The starting design is a 67-residue minibinder that lays two of its three helices against its target, a PAC domain-containing protein from Gammaproteobacteria. Nothing here has been tested experimentally: the structures and the effects on binding are all model predictions.

The target sequence: MMSVVNNIEREQAWNSVERMFAVITFTPDGIVTDANSVFLDAMGYTHDQVAGQHHRTFCDSKLVESSEYRAFWDALRSGKSQHGTFRRLRKDGSEIFLYAEYAPLLNEQGQVTKVIKVAQNVSRVAENLIRQLGMSEKLIGRLMTL

The starting binder: SKEEALEYLKKSFKEIGKKIPGGDGALAQAIINVAIETLDKYPDYLDDFLEDYIKIVKVFKFLNGLN

Co-folded model of the target and the binder:
């Protein structure tokens, strides 16, 4: 009884931390396997709308066509973490800026089996810069990675 | 002060990150990394996240047996 209650409290404590971040998981080929409510709310999707979709769903079409995008996923498949401030598209086509880490998970054979993305929405700063400085979308992209 | 709170949080997250197991703690490590880098790159967000990040430090210390 006491041990079971302590395990439940620990799990709930961990879940409370996880819910403070946008979390989404992918196969090594970029297919969404799961996403938490923070990610879904930020991006304007439901779980059913993202599960089984490719990561390109969240990306500008020019980025998706680029060699940089291919290299990004090649790096993840090779086990190299990726991090930075990323410009992404919500379901309604509006932009969002996420500071994120993509962390590949490896099996015992050294093969990547999953990629975990943890992100924080930093759009308030980016939107303030656009408003106060009159910066174009292209100039904002120059100040941020991918 | 705001600078003292920022340094406390950064130090706390770095200490917690050192104790997270690799494969078993990949999600937790990614969370720690994002928290540290957000504080470094976006210090103006400290007021927005201060209470949440303090709670996160407390929860991570509880989960890792730190007091």
């Amino acid at each position: 009884m006491m041990s079971v209650v302590n395990n439940i409290e620990r799990e709930q404590a961990w879940n409370s931390v996880e819910r403070m971040f946008a979390v989404i998981t992918f196969t090594p080929d970029g297919i969404v396997t799961d996403a938490n409510s923070v990610f879904l709310d930020a991006m304007g999707y439901t779980h059913d709308q993202v599960a089984g979709q490719h990561h390109r769903t969240f990306c500008d079409s020019k980025l998706v066509e680029s060699s940089e995008y291919r290299a990004f996923w090649d790096a993840l498949r090779s086990g190299k973490s990726q991090h930075g401030t990323f410009r992404r598209l919500r379901k309604d086509g509006s932009e969002i800026f996420l500071y994120a880490e993509y962390a590949p998970l490896l099996n015992e054979q050294g093969q990547v089996t999953k990629v975990i993305k943890v992100a924080q929405n930093v759009s308030r700063v980016a939107e303030n810069l656009i408003r106060q400085l009159g910066m174009s979308e292209k100039l904002i992209g120059r100040l941020m990675t991918l | 002060s705001k600078e003292e709170a920022l340094e406390y949080l950064k130090k706390s997250f770095k200490e917690i990150g050192k104790k997270i197991p690799g494969g078993d703690g990949a999600l937790a490590q990614a969370i720690i990394n994002v928290a540290i880098e957000t504080l470094d790159k976006y210090p103006d967000y400290l007021d927005d996240f201060l209470e949440d990040y303090i709670k996160i430090v407390k929860v991570f210390k509880f989960l890792n047996g730190l007091n």

The binder's second helix crosses the target's strands, with L27, A30, I31 and V34 facing a largely hydrophobic surface that includes target V23, I116, V118 and the loop residue F21. Its third helix runs along a target helix, setting I56, V59, F60 and L63 against the stretch around target A13, W14 and V17. Binder N33, Y42 and Y53 add hydrogen bonds, and binder D48 forms a salt bridge with target R124.

Each variant carries one replacement in the binder and is compared with the parent sequence, meaning the best design so far.

As a variant of the parent sequence, T38V, in the second helix, is predicted to be a stronger binder. The threonine only grazes target Y99 and Q120, whereas the valine settles against both. The two side chains are nearly the same shape, so the gain probably comes from trading a hydroxyl for a methyl group beside the tyrosine ring. T38V is carried forward.

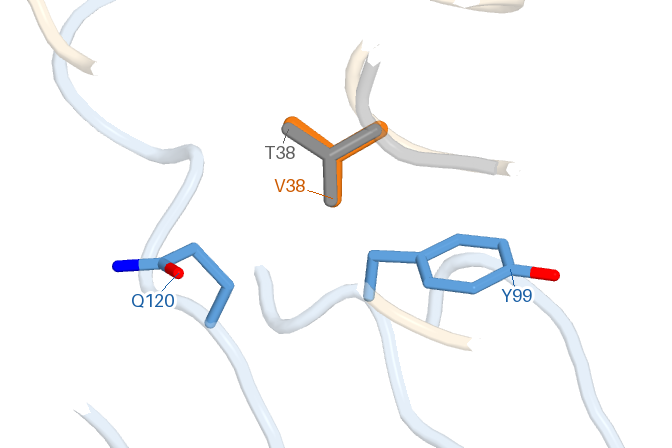
T38V beside target Y99 and Q120, with the old side chain in gray, the new one in orange and target residues in blue. Only one of the repeated predictions is pictured each time, with dashes for its possible hydrogen bonds; a bond that most other predictions lack is treated as absent in the text.

The predicted consequence of K55E, in the third helix, is essentially preserved binding. Lysine and glutamate both lean on target M20. Methionine has no charge to complement, and either side chain can offer it a short run of hydrocarbon, which may be why reversing the charge matters so little. The parent keeps K55.

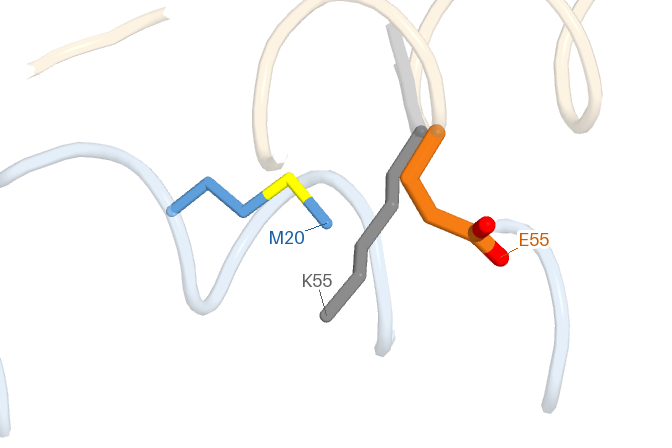
K55E next to target M20.

Relative to the parent sequence, I31V, in the second helix, makes the modelled interaction weaker. The isoleucine reaches target W14, V17, F21 and V118. Valine, one carbon shorter, lets go of W14, and the binder shifts, separating its I56 from target F21. The cost may lie in that rearrangement more than in the missing carbon itself. I31 stays.

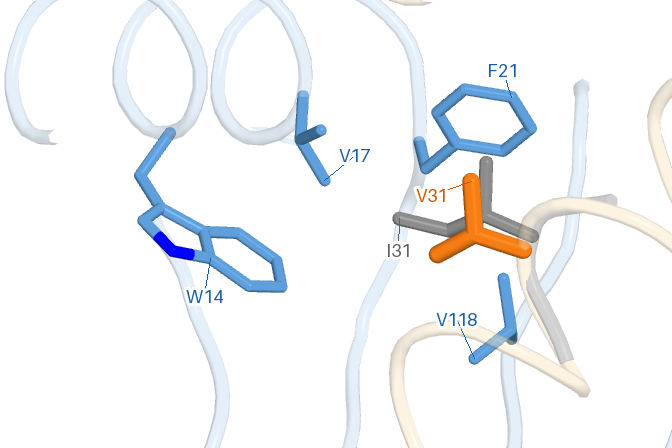
I31V among target W14, V17, F21 and V118.

With F60N in place in the third helix, predicted binding falls steeply. The phenylalanine lies against target W14 and V17, while the asparagine variant cannot be placed on the target with confidence. A polar amide is probably a poor partner for these nonpolar side chains, since it would give up water without finding good hydrogen bonds in return. The replacement is dropped.

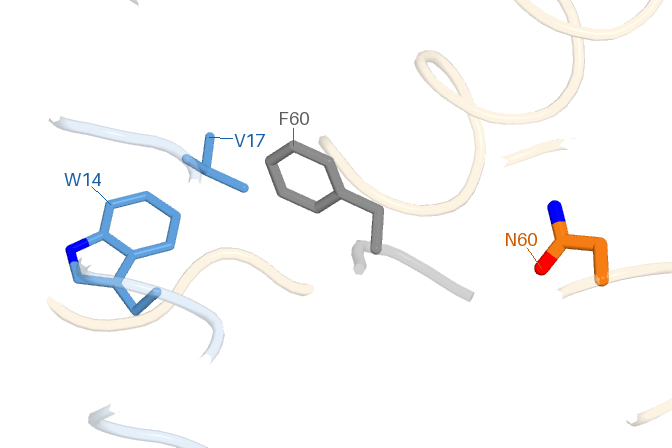
F60N laid onto the parent's pose, with target W14 and V17.

F62H, further along the third helix, is a stronger binder than the parent in the prediction. The phenylalanine rests on target E9 and A13, but the histidine merely brushes target V5. The binder shifts as well, bringing its V34 against target Q120 and its V38 and Y45 against target V122. Histidine's own contact hardly explains the gain, which may come from this new seating. F62H joins T38V in the parent sequence.

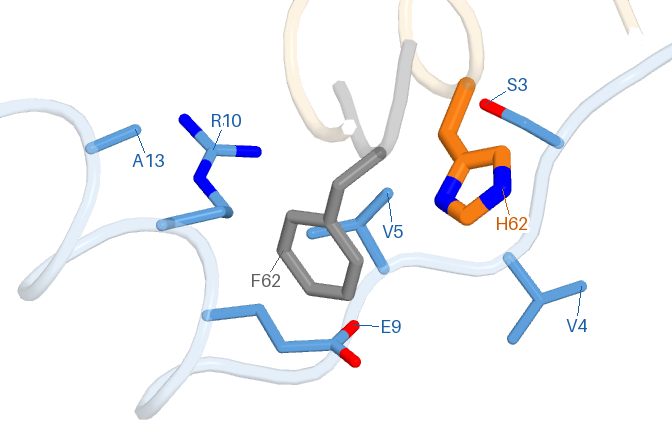
F62H near target V5, E9, R10 and A13.

The computed consequence of D52S, in the third helix, is about the same binding as before. Aspartate and serine both touch target M20, and neither has a salt bridge or hydrogen bond to the target at stake. Nearby contacts shuffle without a clear net effect, and the parent keeps D52.

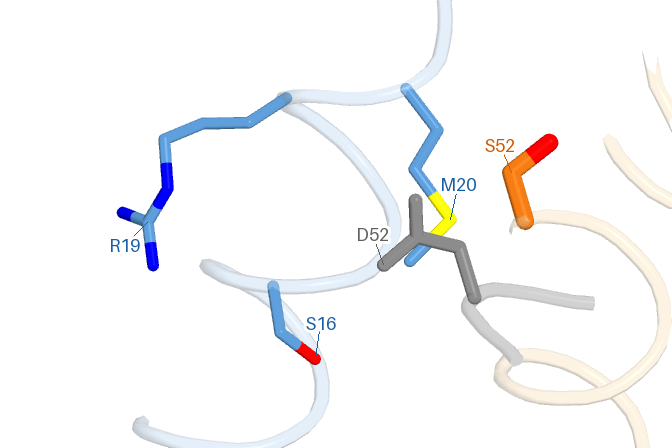
D52S beside target S16, R19 and M20.

Compared with the parent sequence, V34A makes the predicted interaction much weaker. This valine in the second helix nestles among target F21, Y99, A100, E101, V118 and Q120. Alanine reaches only F21 and Y99, and binder I31, V38 and K41 lose contacts too. Removing two methyl groups seems to hollow out a spot that supports much of the helix. V34 stays.

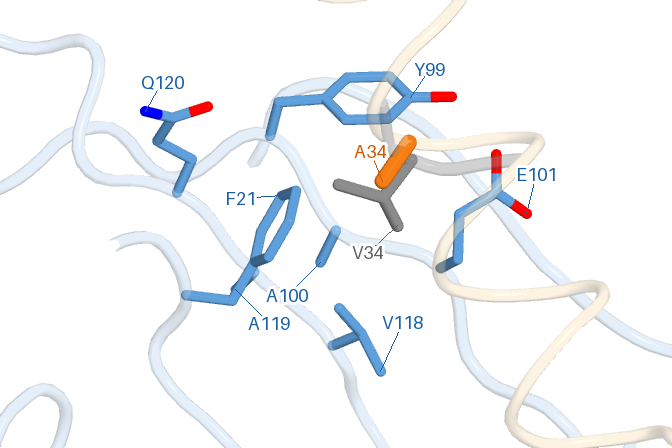
V34A among target F21, Y99, A100, E101, V118 and Q120.

With E37Y in place, one turn along the same helix, modelled binding drops sharply. Both side chains lie against target Y99, so the ring gains no new partner. Meanwhile binder K41 leaves Y99 and binder Y42 loses its hydrogen bond to target T85. The bulkier residue may disturb these neighbours, and a new salt bridge from binder K58 to target E9 does not make up for it. The parent keeps E37.

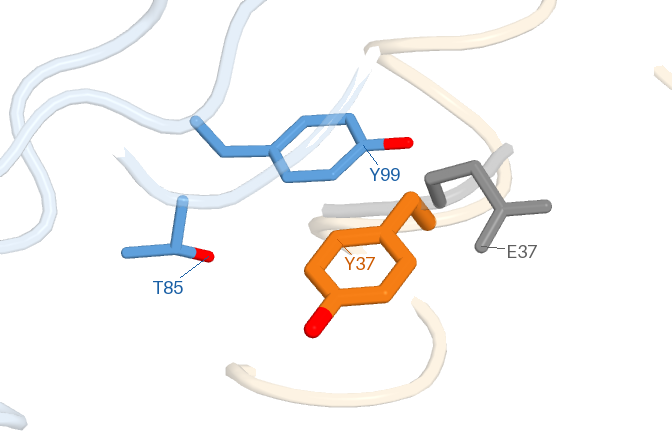
E37Y near target T85 and Y99.

As a variant of the parent sequence, I31A is predicted to be about equally effective. Here the isoleucine touches target V17, F21 and V118, and alanine retains only F21. The contacts do not explain why this deeper cut is tolerated when valine was not, though the parent has since gained H62 and changed its seating. I31 is retained.

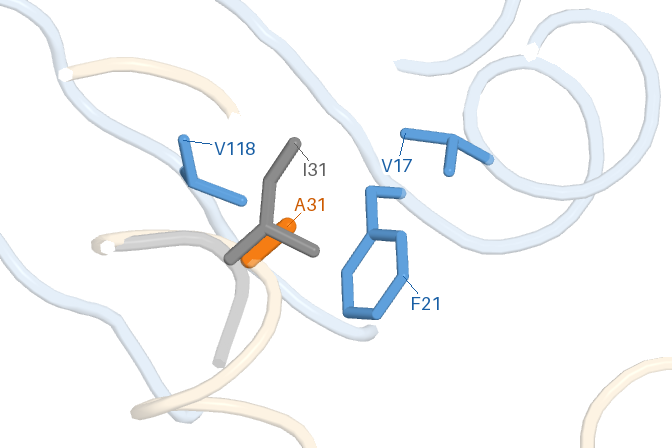
I31A facing target V17, F21 and V118.

The expected consequence of A30H, in the second helix, is greatly weakened binding. The alanine sits against target V118, and with histidine the model finds no convincing arrangement of the complex. Alanine lets a helix approach a strand closely, and there is probably no room here for a ring. A30 stays.

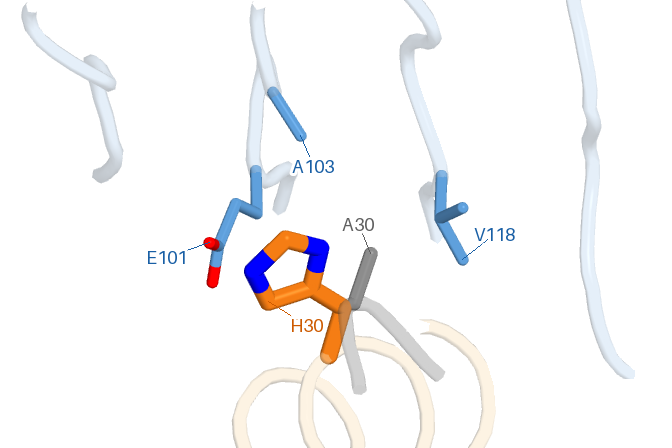
A30H laid onto the parent's pose, with target E101, A103 and V118.

Relative to the parent sequence, I56Q, in the third helix, makes the computed interaction far weaker. The isoleucine contacts target S16 and V17, but the glutamine variant has no reliable bound position. As with F60N, the likely trouble is an amide pressed against the nonpolar face of the target helix. The replacement is discarded.

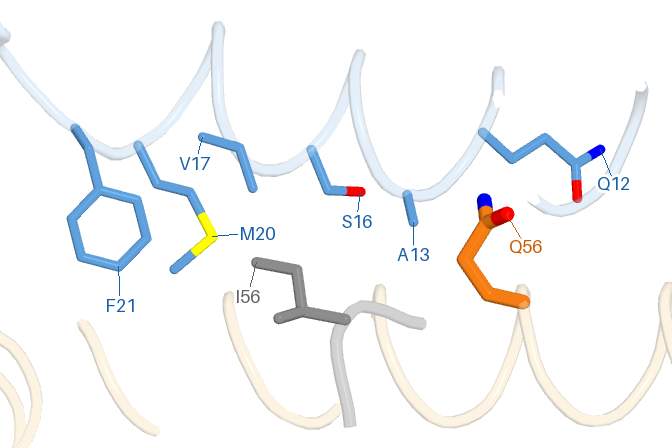
I56Q laid onto the parent's pose, with target S16, V17, M20 and F21.

With V34N in place, predicted binding falls a long way. Where valine fits snugly between target F21 and the strands, asparagine leaves the whole placement uncertain. It is closer to valine in size than alanine is, so the two variants together suggest that this spot needs both bulk and nonpolar character. V34 again stays.

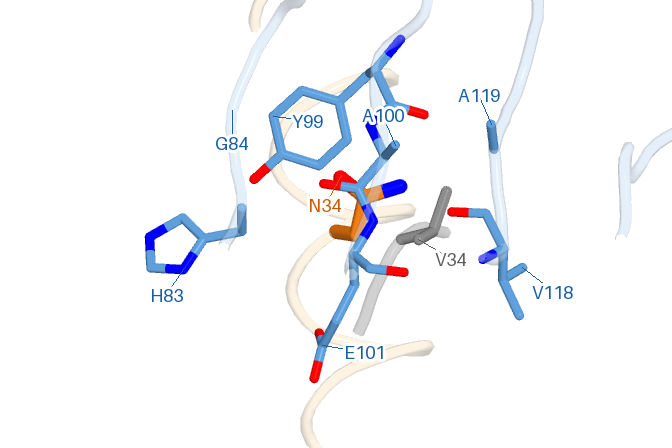
V34N laid onto the parent's pose, with target Y99, A100, E101 and V118.

As a variant of the parent sequence, F60L is predicted to be a much stronger binder. In this parent the phenylalanine no longer makes any consistent contact with the target. Leucine engages target W14 and V17, and binder L27 and I31 also reach target E18. It appears to fit better than the rigid ring while keeping the hydrophobic character that asparagine lacked. F60L is carried forward with T38V and F62H.

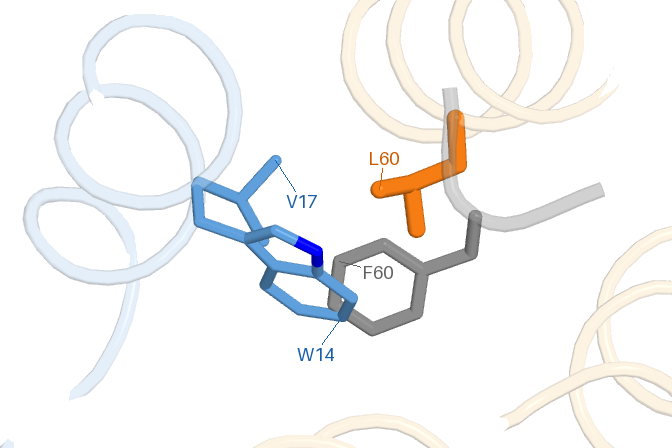
F60L beside target W14 and V17.

The modelled consequence of V59A, next door in the third helix, is severely weakened binding. Valine presses on target A13, which alanine scarcely reaches. Binder V34 and V38 also lose contacts on the other side of the interface. Target A13 has only a methyl group to offer, so the binder probably has to supply the bulk that closes the gap. V59 is kept.

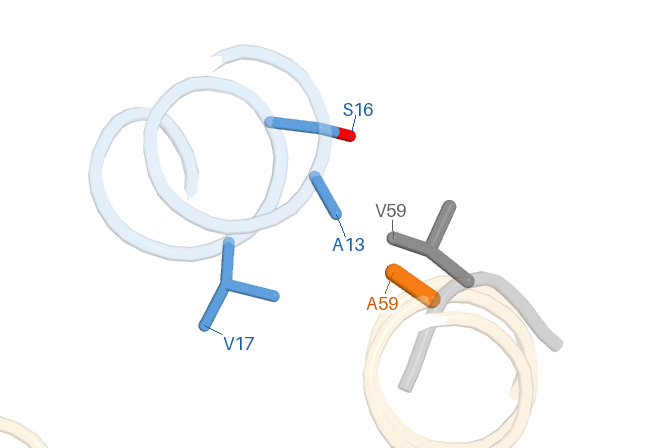
V59A near target A13, S16 and V17.

Relative to the current parent sequence, which now includes L60, D52S makes the predicted interaction weaker. Serine actually meets target M20 more fully than aspartate does, so the local contact does not explain the loss. Further away, binder V34 comes off target Y99 and binder V38 off target V122. A replacement that is neutral in one background need not be neutral in another. D52 stays.

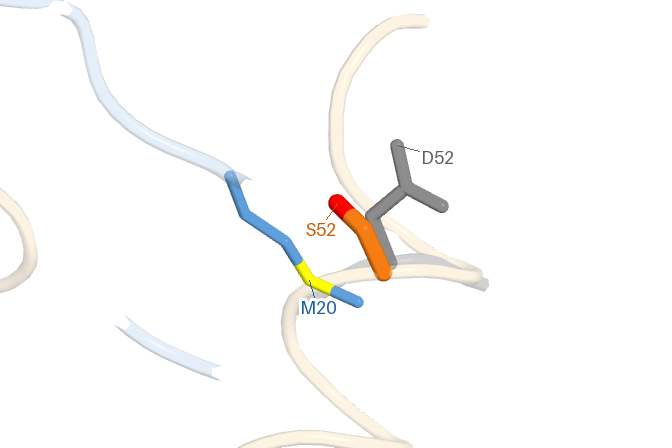
D52S next to target M20.

With P21S in place, in the loop before the binder's second helix, computed binding falls. Neither proline nor serine has a lasting contact with the target. Proline restricts the backbone, so a looser loop could change how the helix sits, and binder V34, V38 and Y42 do each lose a partner. That explanation is tentative. The parent keeps P21.

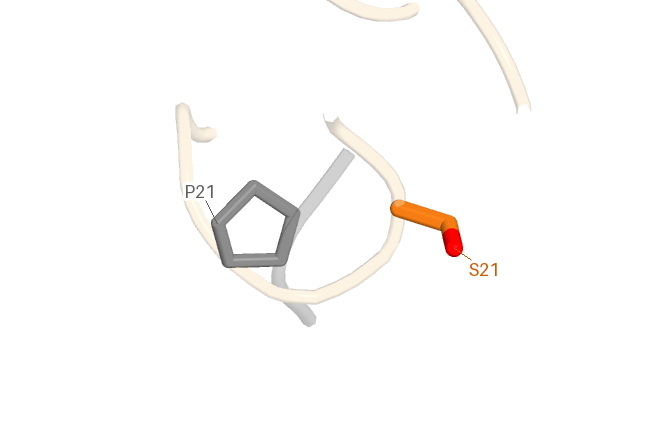
P21S, with no target residue close enough to be drawn.

I31R is expected to be a far weaker binder than the parent sequence. The isoleucine now touches target W14, V17, E18, F21 and V118, while the arginine variant yields no trustworthy docked structure. Although E18 could in principle pair with arginine, the mostly hydrophobic surroundings probably cannot accommodate such a long, charged group. I31 is retained.

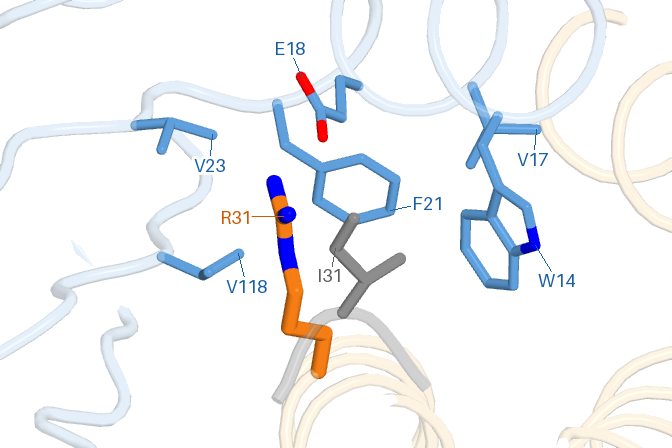
I31R laid onto the parent's pose, with target W14, V17, E18, F21 and V118.

The predicted consequence of K2R, at the start of the first helix, is much weaker binding. Neither residue holds a contact with the target, and the charge is unchanged. Elsewhere, binder H62 loses a hydrogen bond to target E9 and binder I56 leaves target F21, but nothing in the contacts explains why such a mild, remote change has so large an effect. K2 stays.

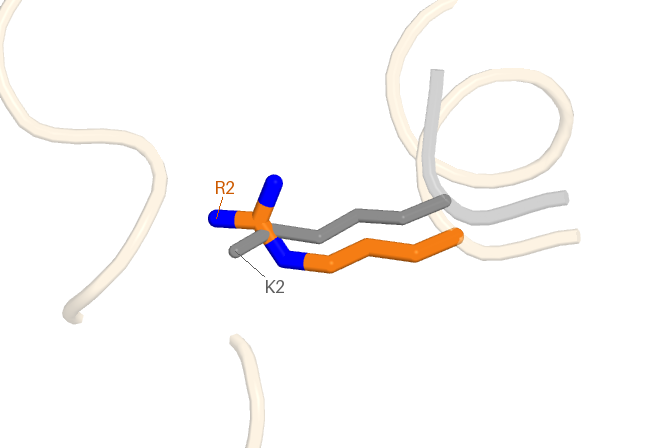
K2R with the old binder laid onto the new pose, and no target residue close enough to be drawn.

Relative to the present parent sequence, K55E makes the modelled interaction neither clearly stronger nor weaker. Lysine touches target M20, and this time glutamate does not keep that contact. Since losing it costs nothing apparent, position 55 seems to contribute little. The parent is unchanged.

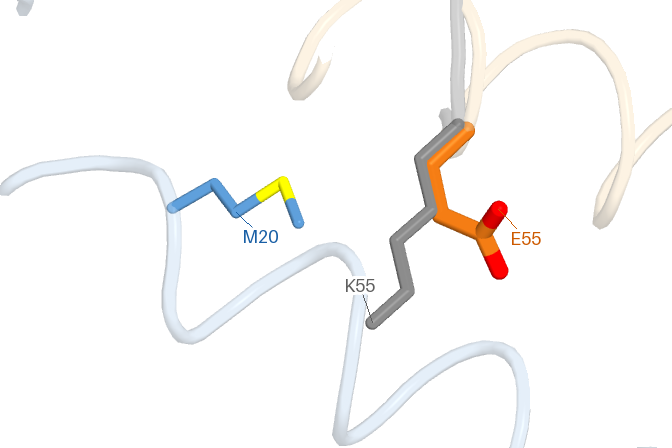
K55E near target M20.

The best design overall combines T38V, F60L and F62H, and is predicted to bind far more strongly than the starting design, with a confidently modelled interface.

The final binder: SKEEALEYLKKSFKEIGKKIPGGDGALAQAIINVAIEVLDKYPDYLDDFLEDYIKIVKVLKHLNGLN

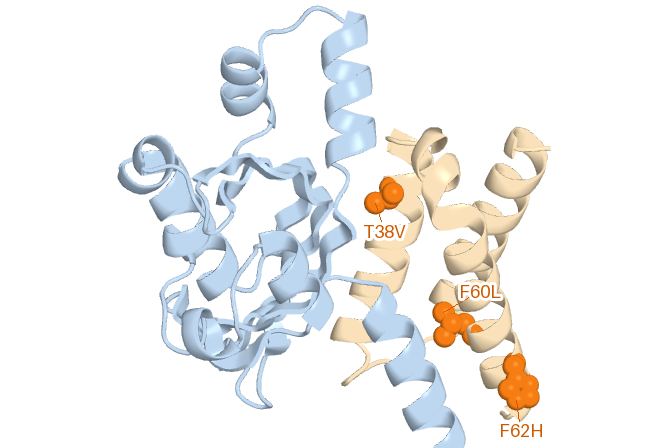
The final complex, with the target in pale blue, the binder in pale orange and the side chains that differ from the start as orange spheres.

The predictions favor a binder that covers two neighbouring target surfaces with well-fitted aliphatic side chains. Against the strands and target F21, they favor a small alanine at binder position 30, valine at 34, and valine over threonine at 38, beside target Y99. Isoleucine at 31 spans the strands and the target helix. Its size requirement is unclear, since alanine is tolerated in one parent and valine costly in another. Along the target helix, the preference is for isoleucine at 56, valine at 59 opposite target A13, and leucine at 60 against target W14 and V17.

Polar residues fit around this core. Histidine is favored over phenylalanine at binder position 62, and in the final model it hydrogen bonds to target E9. Binder N33 bonds to target E101, Y42 to target T85, and Y45 and Y53 to target Q120, while binder D48 pairs with target R124, though no variant tests these five binder residues. Position 55 accepts either charge.

The predictions argue against amides at binder positions 34, 56 and 60, arginine at 31, rings at 30 and 37, and trimming 34 or 59 to alanine. They also favor leaving binder K2, P21 and D52 alone, even though these residues make little or no contact with the target.